Mutations in a minibinder against an elongation factor G-binding protein zinc-finger domain

The target was the elongation factor G-binding protein C-terminal treble-clef zinc-finger domain-containing protein, possibly represented here by a single domain.

Target sequence: MNPLTEKQIRASFVNATRREATQATLPDLAEPAWDRLDYLGWQDRRAPLSAYVVLELDGAPTGVLLRASAAPASGRRRKALCAWCRDLASVGAMLYVARRGGASGRAGNTIGTLVCEDFSCSRNTRRPPTSAESGTGIEAIADQVVAERIAGLRERSTQFVRDVLATS

Starting minibinder sequence: RRENLLKELERTFEYLKKHAAGKPVPITAKGLSKSEKREVKEFFERKLADEPIPGLTISFFFPDN

Computed backbone of the complex, before any changes:
């Protein structure tokens, strides 16, 4: 994705109040490999239950404020298939919950998604396929498998953001 | 009344464990109080932390009364 500025990120949130957008703790924007990212996601280091995702929707940066769900009773987060990248999350899957935009969110409507806790989806989709996944190990087929994973990640993450904006 | 809500939520969660298929799952109910809406969301958040359902997206939709 194109590199984002702090101003672009803070202006992009569709389900945050002005105060929430202003008070968000951003990551170091020089650190991401932007050309290998399909979305920017991070946990707020000053507010451990707050997280954020920013992606391109219809040609514009569009951000969503997320809340991390409660820790499991066992204290250990279980691995599960990510709803966006469809990979088994290496550090565990987190149920992140977004308040819907506008009046719907004020009525208490939310949408939650079980995704990589560390927002590693773009890395996971770009890992080399196994022979079982590509069927042969041929490099051209492996590239097609990776391209399909990336397309699926973009489709499903973008659809989540559209669902946050949906009025019904 | 509250016991009936919890029983229904347990049934719904067991159904989701067996039948979730990668589509967003709507959880909707009419006539819930603010505290009941919070209870429903907290129930599923707690259950999913302990027993994650692969690839789940879950939508909580409480229509205006």
């Amino acid at each position: 994705m194109n590199p984002l500025t702090e101003k672009q990120i803070r202006a992009s949130f569709v389900n945050a109040t002005r105060r929430e957008a202003t008070q968000a703790t951003l990551p170091d924007l020089a650190e991401p490999a932007w050309d290998r990212l399909d979305y920017l996601g991070w946990q707020d280091r000053r507010a451990p239950l707050s997280a954020y995702v920013v992606l391109e929707l219809d040609g514009a940066p569009t951000g969503v404020l997320l809340r991390a769900s409660a820790a499991p009773a066992s204290g250990r987060r279980r691995k599960a298939l990510c709803a966006w990248c469809r990979d088994l999350a290496s550090v565990g899957a987190m149920l992140y919950v977004a308040r819907r935009g506008g009046a719907s969110g004020r009525a208490g409507n939310t949408i939650g998604t079980l995704v990589c806790e560390d927002f590693s989806c773009s890395r996971n989709t770009r890992r080399p396929p196994t022979s079982a996944e590509s069927g042969t190990g041929i490099e051209a087929i492996a590239d097609q498998v990776v391209a399909e994973r990336i397309a699926g990640l973009r489709e499903r993450s973008t659809q989540f953001v559209r669902d946050v904006l949906a009025t019904s | 009344r509250r016991e009936n809500l919890l029983k229904e939520l347990e049934r719904t969660f067991e159904y989701l464990k067996k039948h979730a298929a990668g589509k967003p799952v709507p959880i909707t109910a009419k006539g819930l109080s603010k505290s009941e809406k919070r209870e429903v969301k907290e129930f599923f958040e707690r259950k999913l932390a302990d027993e994650p359902i692969p690839g789940l997206t879950i939508s909580f939709f409480f229509p205006d009364n």

Nothing was measured in the laboratory; all structures and changes in binding are computed predictions.

1. L48I+F62H altered two binder residues: Leu48, which lay against target Leu95 from the second helix, and Phe62, whose loop backbone hydrogen-bonded to target Asn109. Predicted binding was weaker than for the starting design, which remained the current lead. The variant could not be placed reliably on the target, and neither mutation could be singled out as the cause.

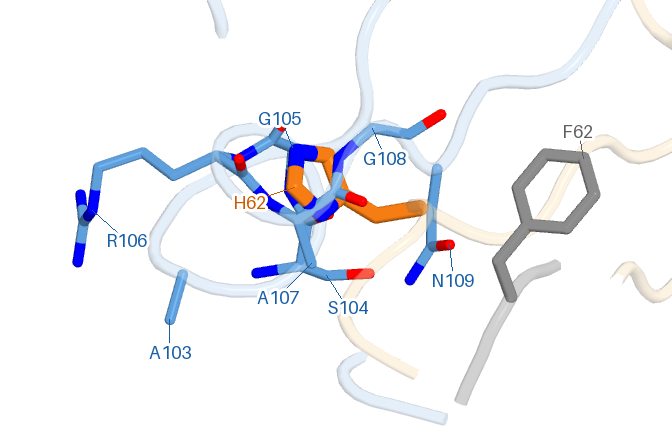
F62H near target Ala107, Gly108 and Asn109, with the variant laid onto the earlier pose (old side chain gray, new one orange, target residues blue). Throughout, dashed lines are the polar contacts of just the one model drawn; the text counts only contacts that most of the models share.

2. G55A added a methyl group to a binder loop, where Gly55 shared a backbone hydrogen bond with target Leu81. Predicted affinity decreased. No dependable binding arrangement emerged, leaving it unclear why so small an addition was unfavorable in this sequence.

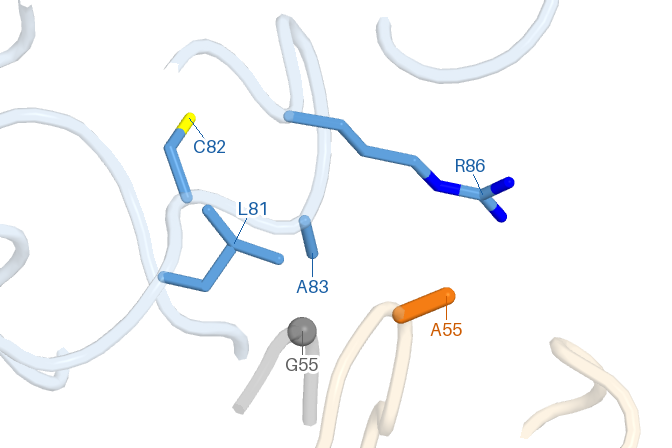
G55A beside target Leu81, Cys82, Ala83 and Arg86.

3. P26R replaced a proline in the binder's first strand that had no consistent contact with the target. The mutation was expected to hurt binding. The variant's position on the target was uncertain, and the contacts offered no explanation.

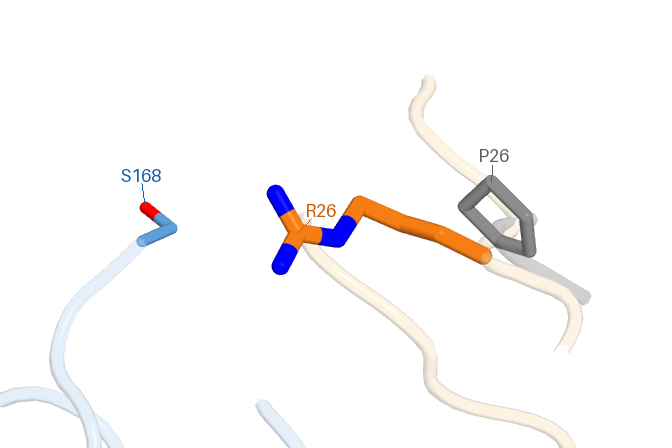
P26R with target Ser168.

4. S35K introduced a positive charge in the binder's second helix, where Ser35 made no regular target contact. Predicted binding was essentially unchanged, and the mutation was not kept. Lys35 also stayed clear of the target, which probably accounted for its indifference.

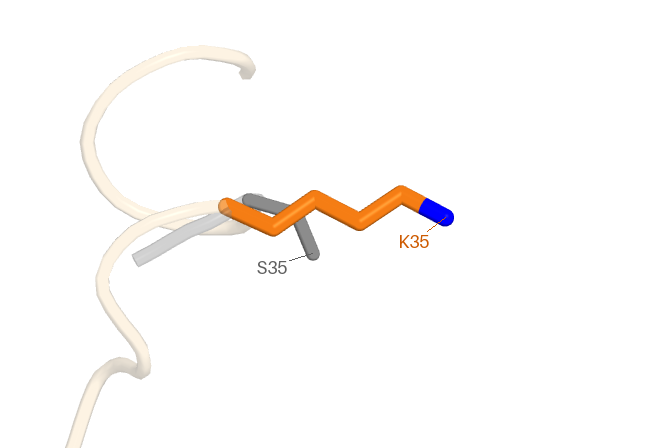
S35K, with no target residue close enough to be drawn.

5. P52V changed a binder loop proline that rested against target Arg78 and Ala80. The variant had weaker predicted binding and no well-defined placement. Proline's ring restricts the backbone, so valine may have loosened a loop shape that suited this surface.

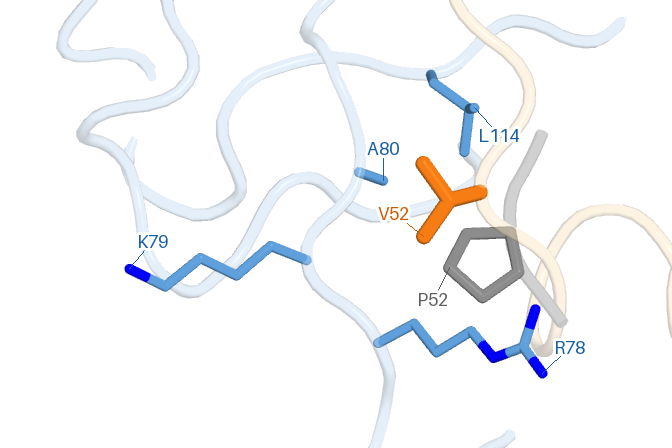
P52V among target Arg78, Lys79, Ala80 and Leu114.

6. K41N shortened a residue of the binder's second helix; Lys41 had hydrogen-bonded to the backbone of target Gly108 and leaned on Thr110. Predicted affinity fell, and the complex was poorly defined. Asparagine can also donate hydrogen bonds, but probably lacked the reach to serve both partners.

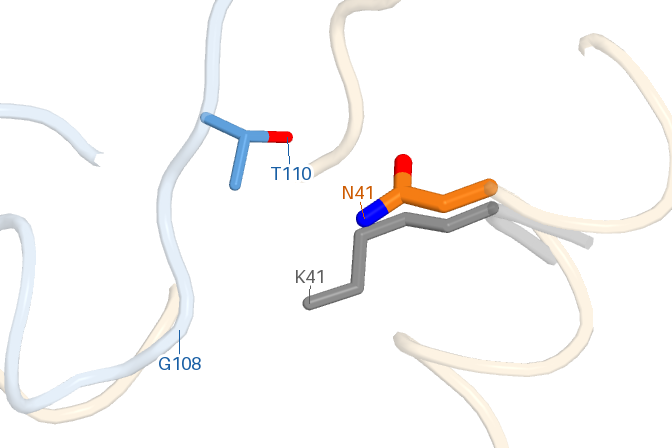
K41N near target Gly108 and Thr110, with the variant laid onto the earlier pose.

7. A49M+G55A enlarged binder Ala49, which touched target Pro72 from the second helix, together with Gly55, the backbone partner of target Leu81. The pair was expected to hurt binding and gave no trustworthy arrangement. Since G55A alone had behaved similarly, the result said little about methionine at position 49.

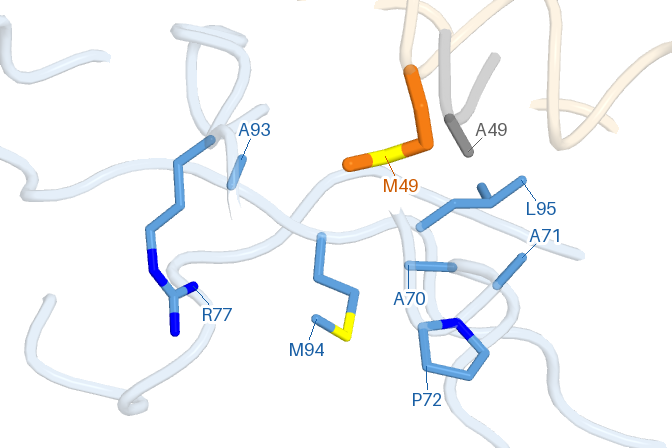
A49M amid target Pro72, Arg77, Met94 and Leu95.

8. I58V removed one carbon from Ile58, which lay over target Gly112 in the binder's second strand and hydrogen-bonded to it through the backbone. Predicted binding was weaker, with no secure placement. Because glycine offers no side chain, close packing there may have depended on the longer isoleucine.

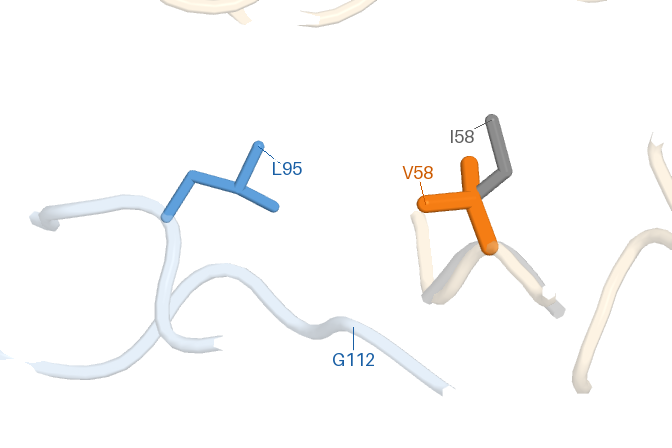
I58V with target Leu95 and Gly112.

9. A49Y put an aromatic ring where binder Ala49 had met target Pro72. Predicted affinity declined. The variant did not settle convincingly on the target, perhaps because the broad, rigid ring fitted poorly beside that target loop.

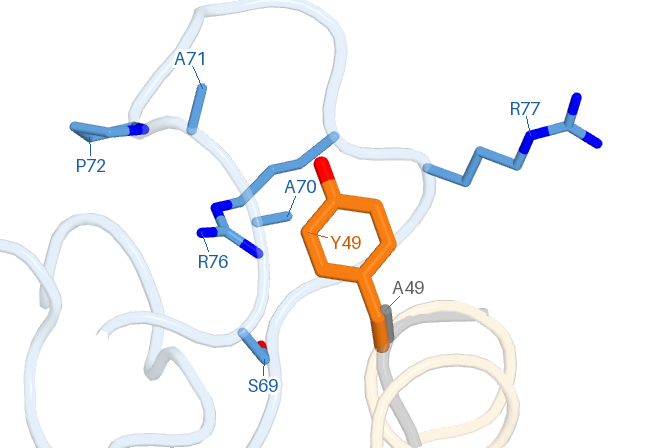
A49Y near target Ser69, Pro72, Arg76 and Arg77.

10. G55L placed a large hydrophobic side chain at the binder glycine that was hydrogen-bonded to target Leu81. This was expected to hurt binding, and the starting design remained the current lead. The binding arrangement was uncertain; leucine may have crowded a spot where the two backbones approached closely.

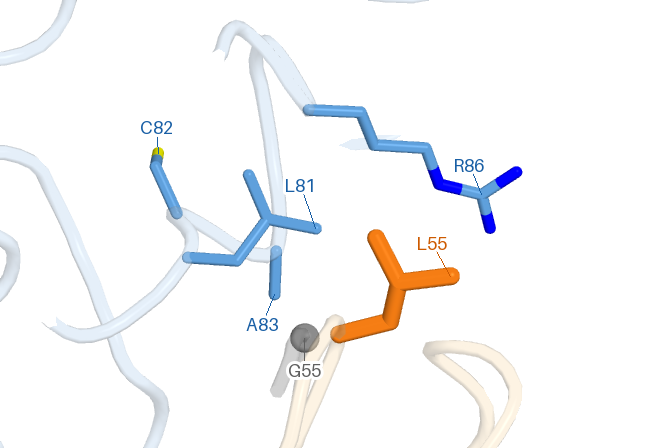
G55L beside target Leu81, Cys82, Ala83 and Arg86.

11. A49M+F61N changed binder Ala49, next to target Pro72, and second-strand Phe61, which touched target Asn109 and Ser168. Predicted binding was much stronger, and the variant became the current lead. Met49 reached across target Ser69, Pro72, Arg77, Met94 and Leu95, while Asn61 hydrogen-bonded to target Arg100. Binder Phe62 gained contact with target Gly108, and binder Thr57 lost contact with target Ile111. A flexible hydrophobic chain plausibly filled space that alanine had left empty, and an amide suited the arginine, but this variant could not apportion the gain.

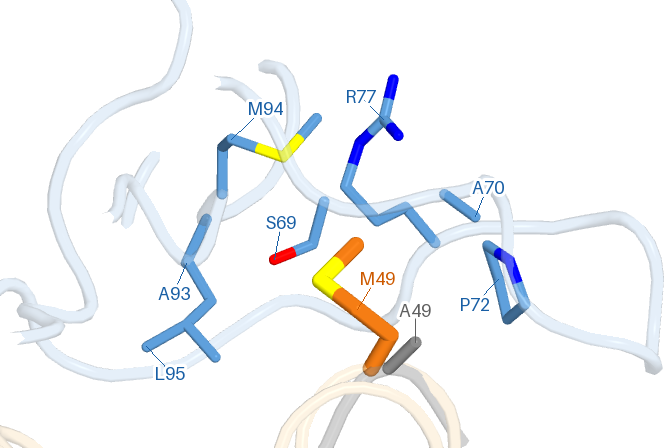
A49M among target Ser69, Pro72, Arg77, Met94 and Leu95.

12. F60Y added a hydroxyl to binder Phe60, whose backbone paired the second strand with target Thr110. Predicted affinity decreased sharply relative to the current lead, and no reliable placement was found. Tyrosine could make the same backbone bond, so the hydroxyl may instead have disturbed the packing around the ring.

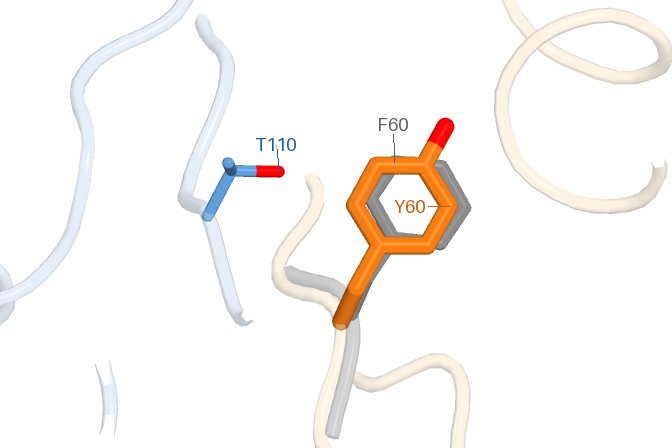
F60Y with target Thr110.

13. G55P put proline at binder Gly55, still hydrogen-bonded to the backbone of target Leu81. The variant's predicted binding was far weaker and its orientation unresolved. Proline lacks a backbone amide hydrogen and restricts loop geometry, and either property could have disrupted the pairing.

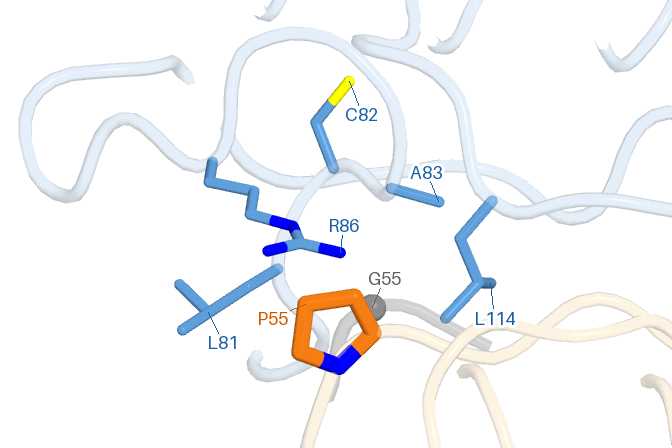
G55P near target Leu81, Ala83, Arg86 and Leu114.

14. G55I+T57Q replaced binder Gly55, the partner of target Leu81, and second-strand Thr57, which both touched and hydrogen-bonded to target Thr113. The combination was expected to hurt binding greatly and left the complex ill defined. Crowding by isoleucine and loss of the compact threonine were both possible, inseparable causes.

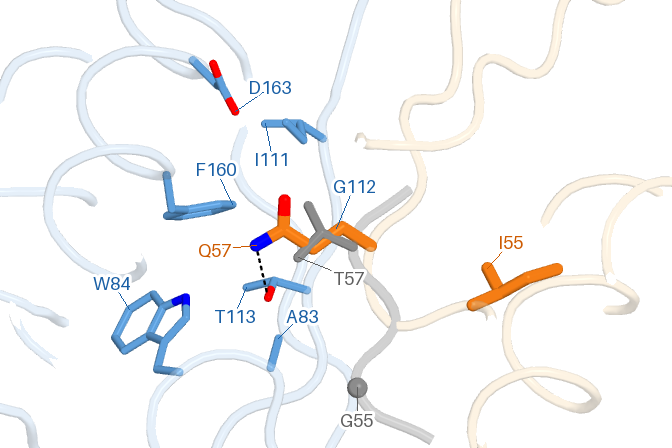
T57Q and G55I, shown with target Ala83, Trp84, Ile111, Thr113 and Phe160.

15. I58V was now made in the current lead, where binder Ile58 still covered target Gly112 and bonded to its backbone. Predicted affinity dropped steeply. Yet Val58 kept both interactions, and binder Thr57 regained contact with target Ile111. The contacts therefore did not explain the loss, although valine had now fared worse in both backgrounds.

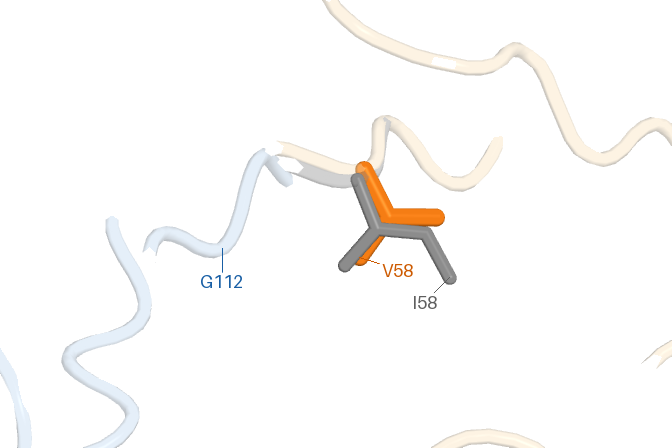
I58V over target Gly112.

16. T57A trimmed binder Thr57, which lay against target Thr113 and hydrogen-bonded to it. Predicted binding became much weaker, and the variant lacked a credible placement. Alanine has neither threonine's hydroxyl nor its strand-favoring branch, and either loss could have mattered.

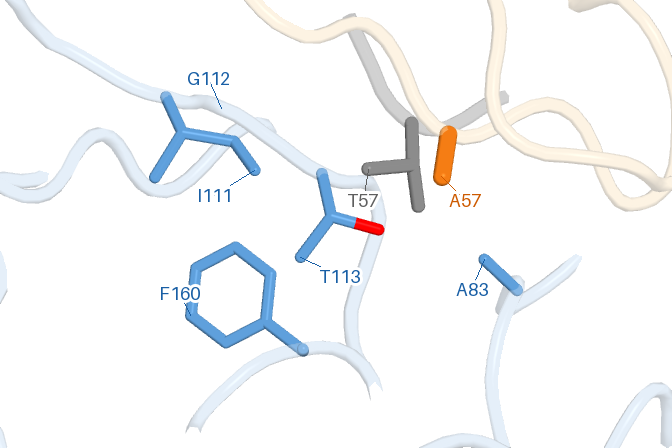
T57A near target Ile111, Gly112, Thr113 and Phe160.

17. G55A was made again, this time alongside Met49 and Asn61, at the binder glycine paired with target Leu81. Predicted affinity increased, and the variant became the current lead. Ala55 preserved the backbone bond and added contact with target Leu81 and Arg86. Binder Met49 exchanged target Pro72 for Ala70, and binder Thr57 touched target Ile111, while binder Lys37 and Asp50 lost their hydrogen bonds to the backbones of target Ala107 and Ala73, respectively. The methyl probably filled a small gap, but helped only in this revised background. The sequence differed from variant 7 solely by F61N, which implicated Asn61 in the reversal.

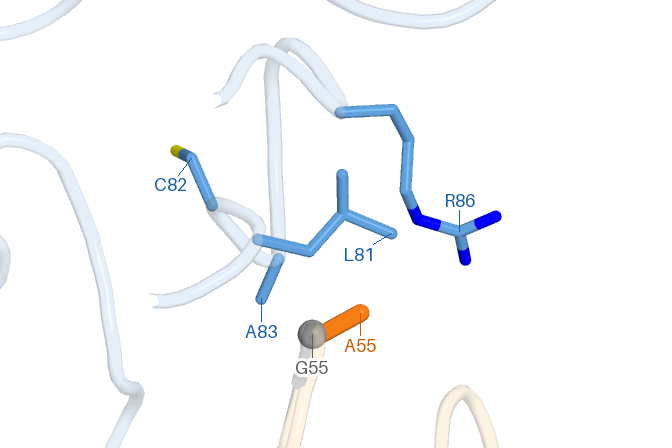
G55A against target Leu81, Cys82, Ala83 and Arg86.

18. N61M exchanged binder Asn61, hydrogen-bonded to target Arg100, for a longer, nonpolar residue. The mutation was expected to hurt binding severely, and no dependable arrangement emerged. Methionine is a poor hydrogen-bond partner for arginine; together with the earlier phenylalanine, it suggested that this position preferred a small polar group.

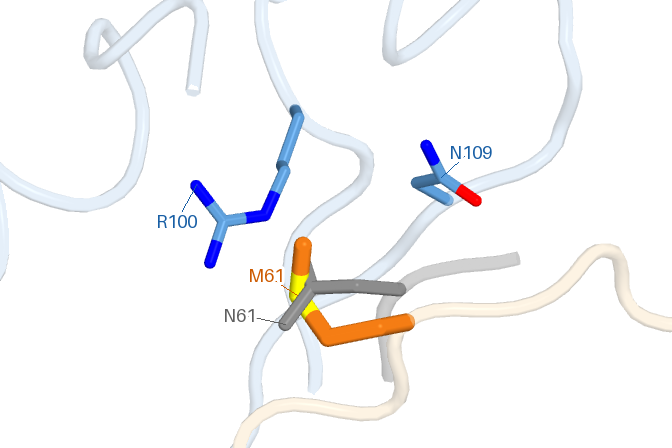
N61M with target Arg100 and Asn109.

19. P26R was made in the current lead, where binder Pro26 still had no consistent target contact. Predicted binding was stronger, and the mutation was kept. Arg26 only grazed target Ser168. Binder Lys37 recovered its bond to target Ala107, binder Met49 returned from target Ala70 to Pro72, and binder Phe62 touched target Gly108. The benefit may have been indirect, and the contacts did not explain why it differed from variant 3.

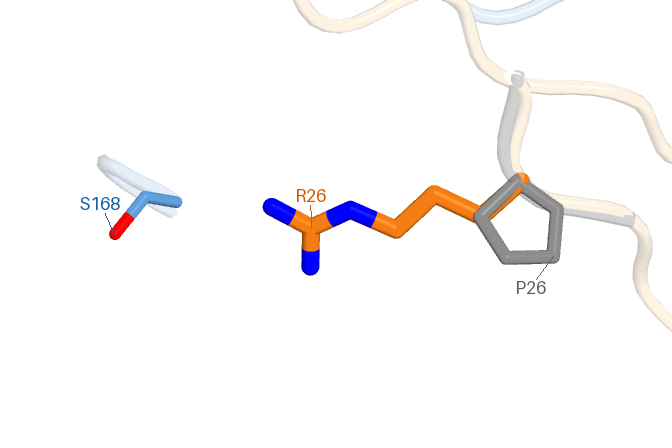
P26R near target Ser168.

The best design carried P26R+A49M+G55A+F61N. Its predicted binding was far stronger than that of the starting design, and its interface was modelled with confidence.

Final minibinder sequence: RRENLLKELERTFEYLKKHAAGKPVRITAKGLSKSEKREVKEFFERKLMDEPIPALTISFNFPDN

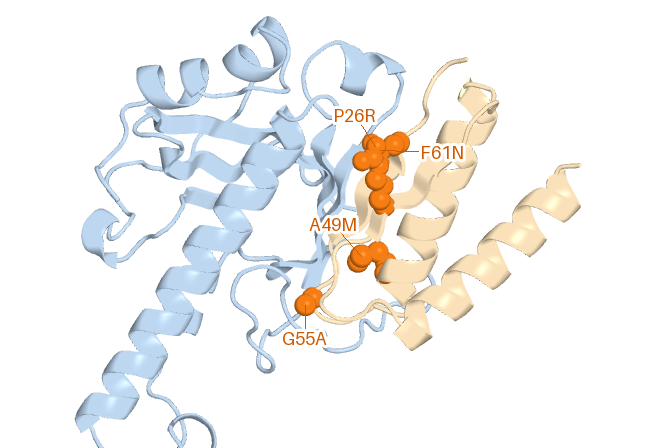
The whole final complex, with the target pale blue, the binder pale orange and side chains differing from the start as orange spheres.

The predictions favored a binder that paired its backbone with the target's, with binder Ala55, Leu56, Ile58 and Phe60 meeting target Leu81, Leu114, Gly112 and Thr110, respectively. Along this stretch of the binder, they favored threonine at 57 beside target Thr113, isoleucine at 58, phenylalanine at 60 and a small polar residue at 61, although Asn61's bond to target Arg100 did not persist in the final model. Proline at 52 suited the preceding loop.

On the binder's second helix, the models favored a long lysine at 41 reaching target Gly108. The best design also held Glu45 in a salt bridge with target Arg67, Leu48 against target Leu95, and a flexible, hydrophobic Met49 between target Pro72 and Leu95, though none of these three was tested alone.

The predictions argued against tyrosine at binder positions 49 and 60, bulky residues or proline at 55, shortening at 41, 57 or 58, and large nonpolar residues at 61. Ala55 and Arg26 were favored only once Met49 and Asn61 were present, so a mutation rejected in one background could still merit testing in another.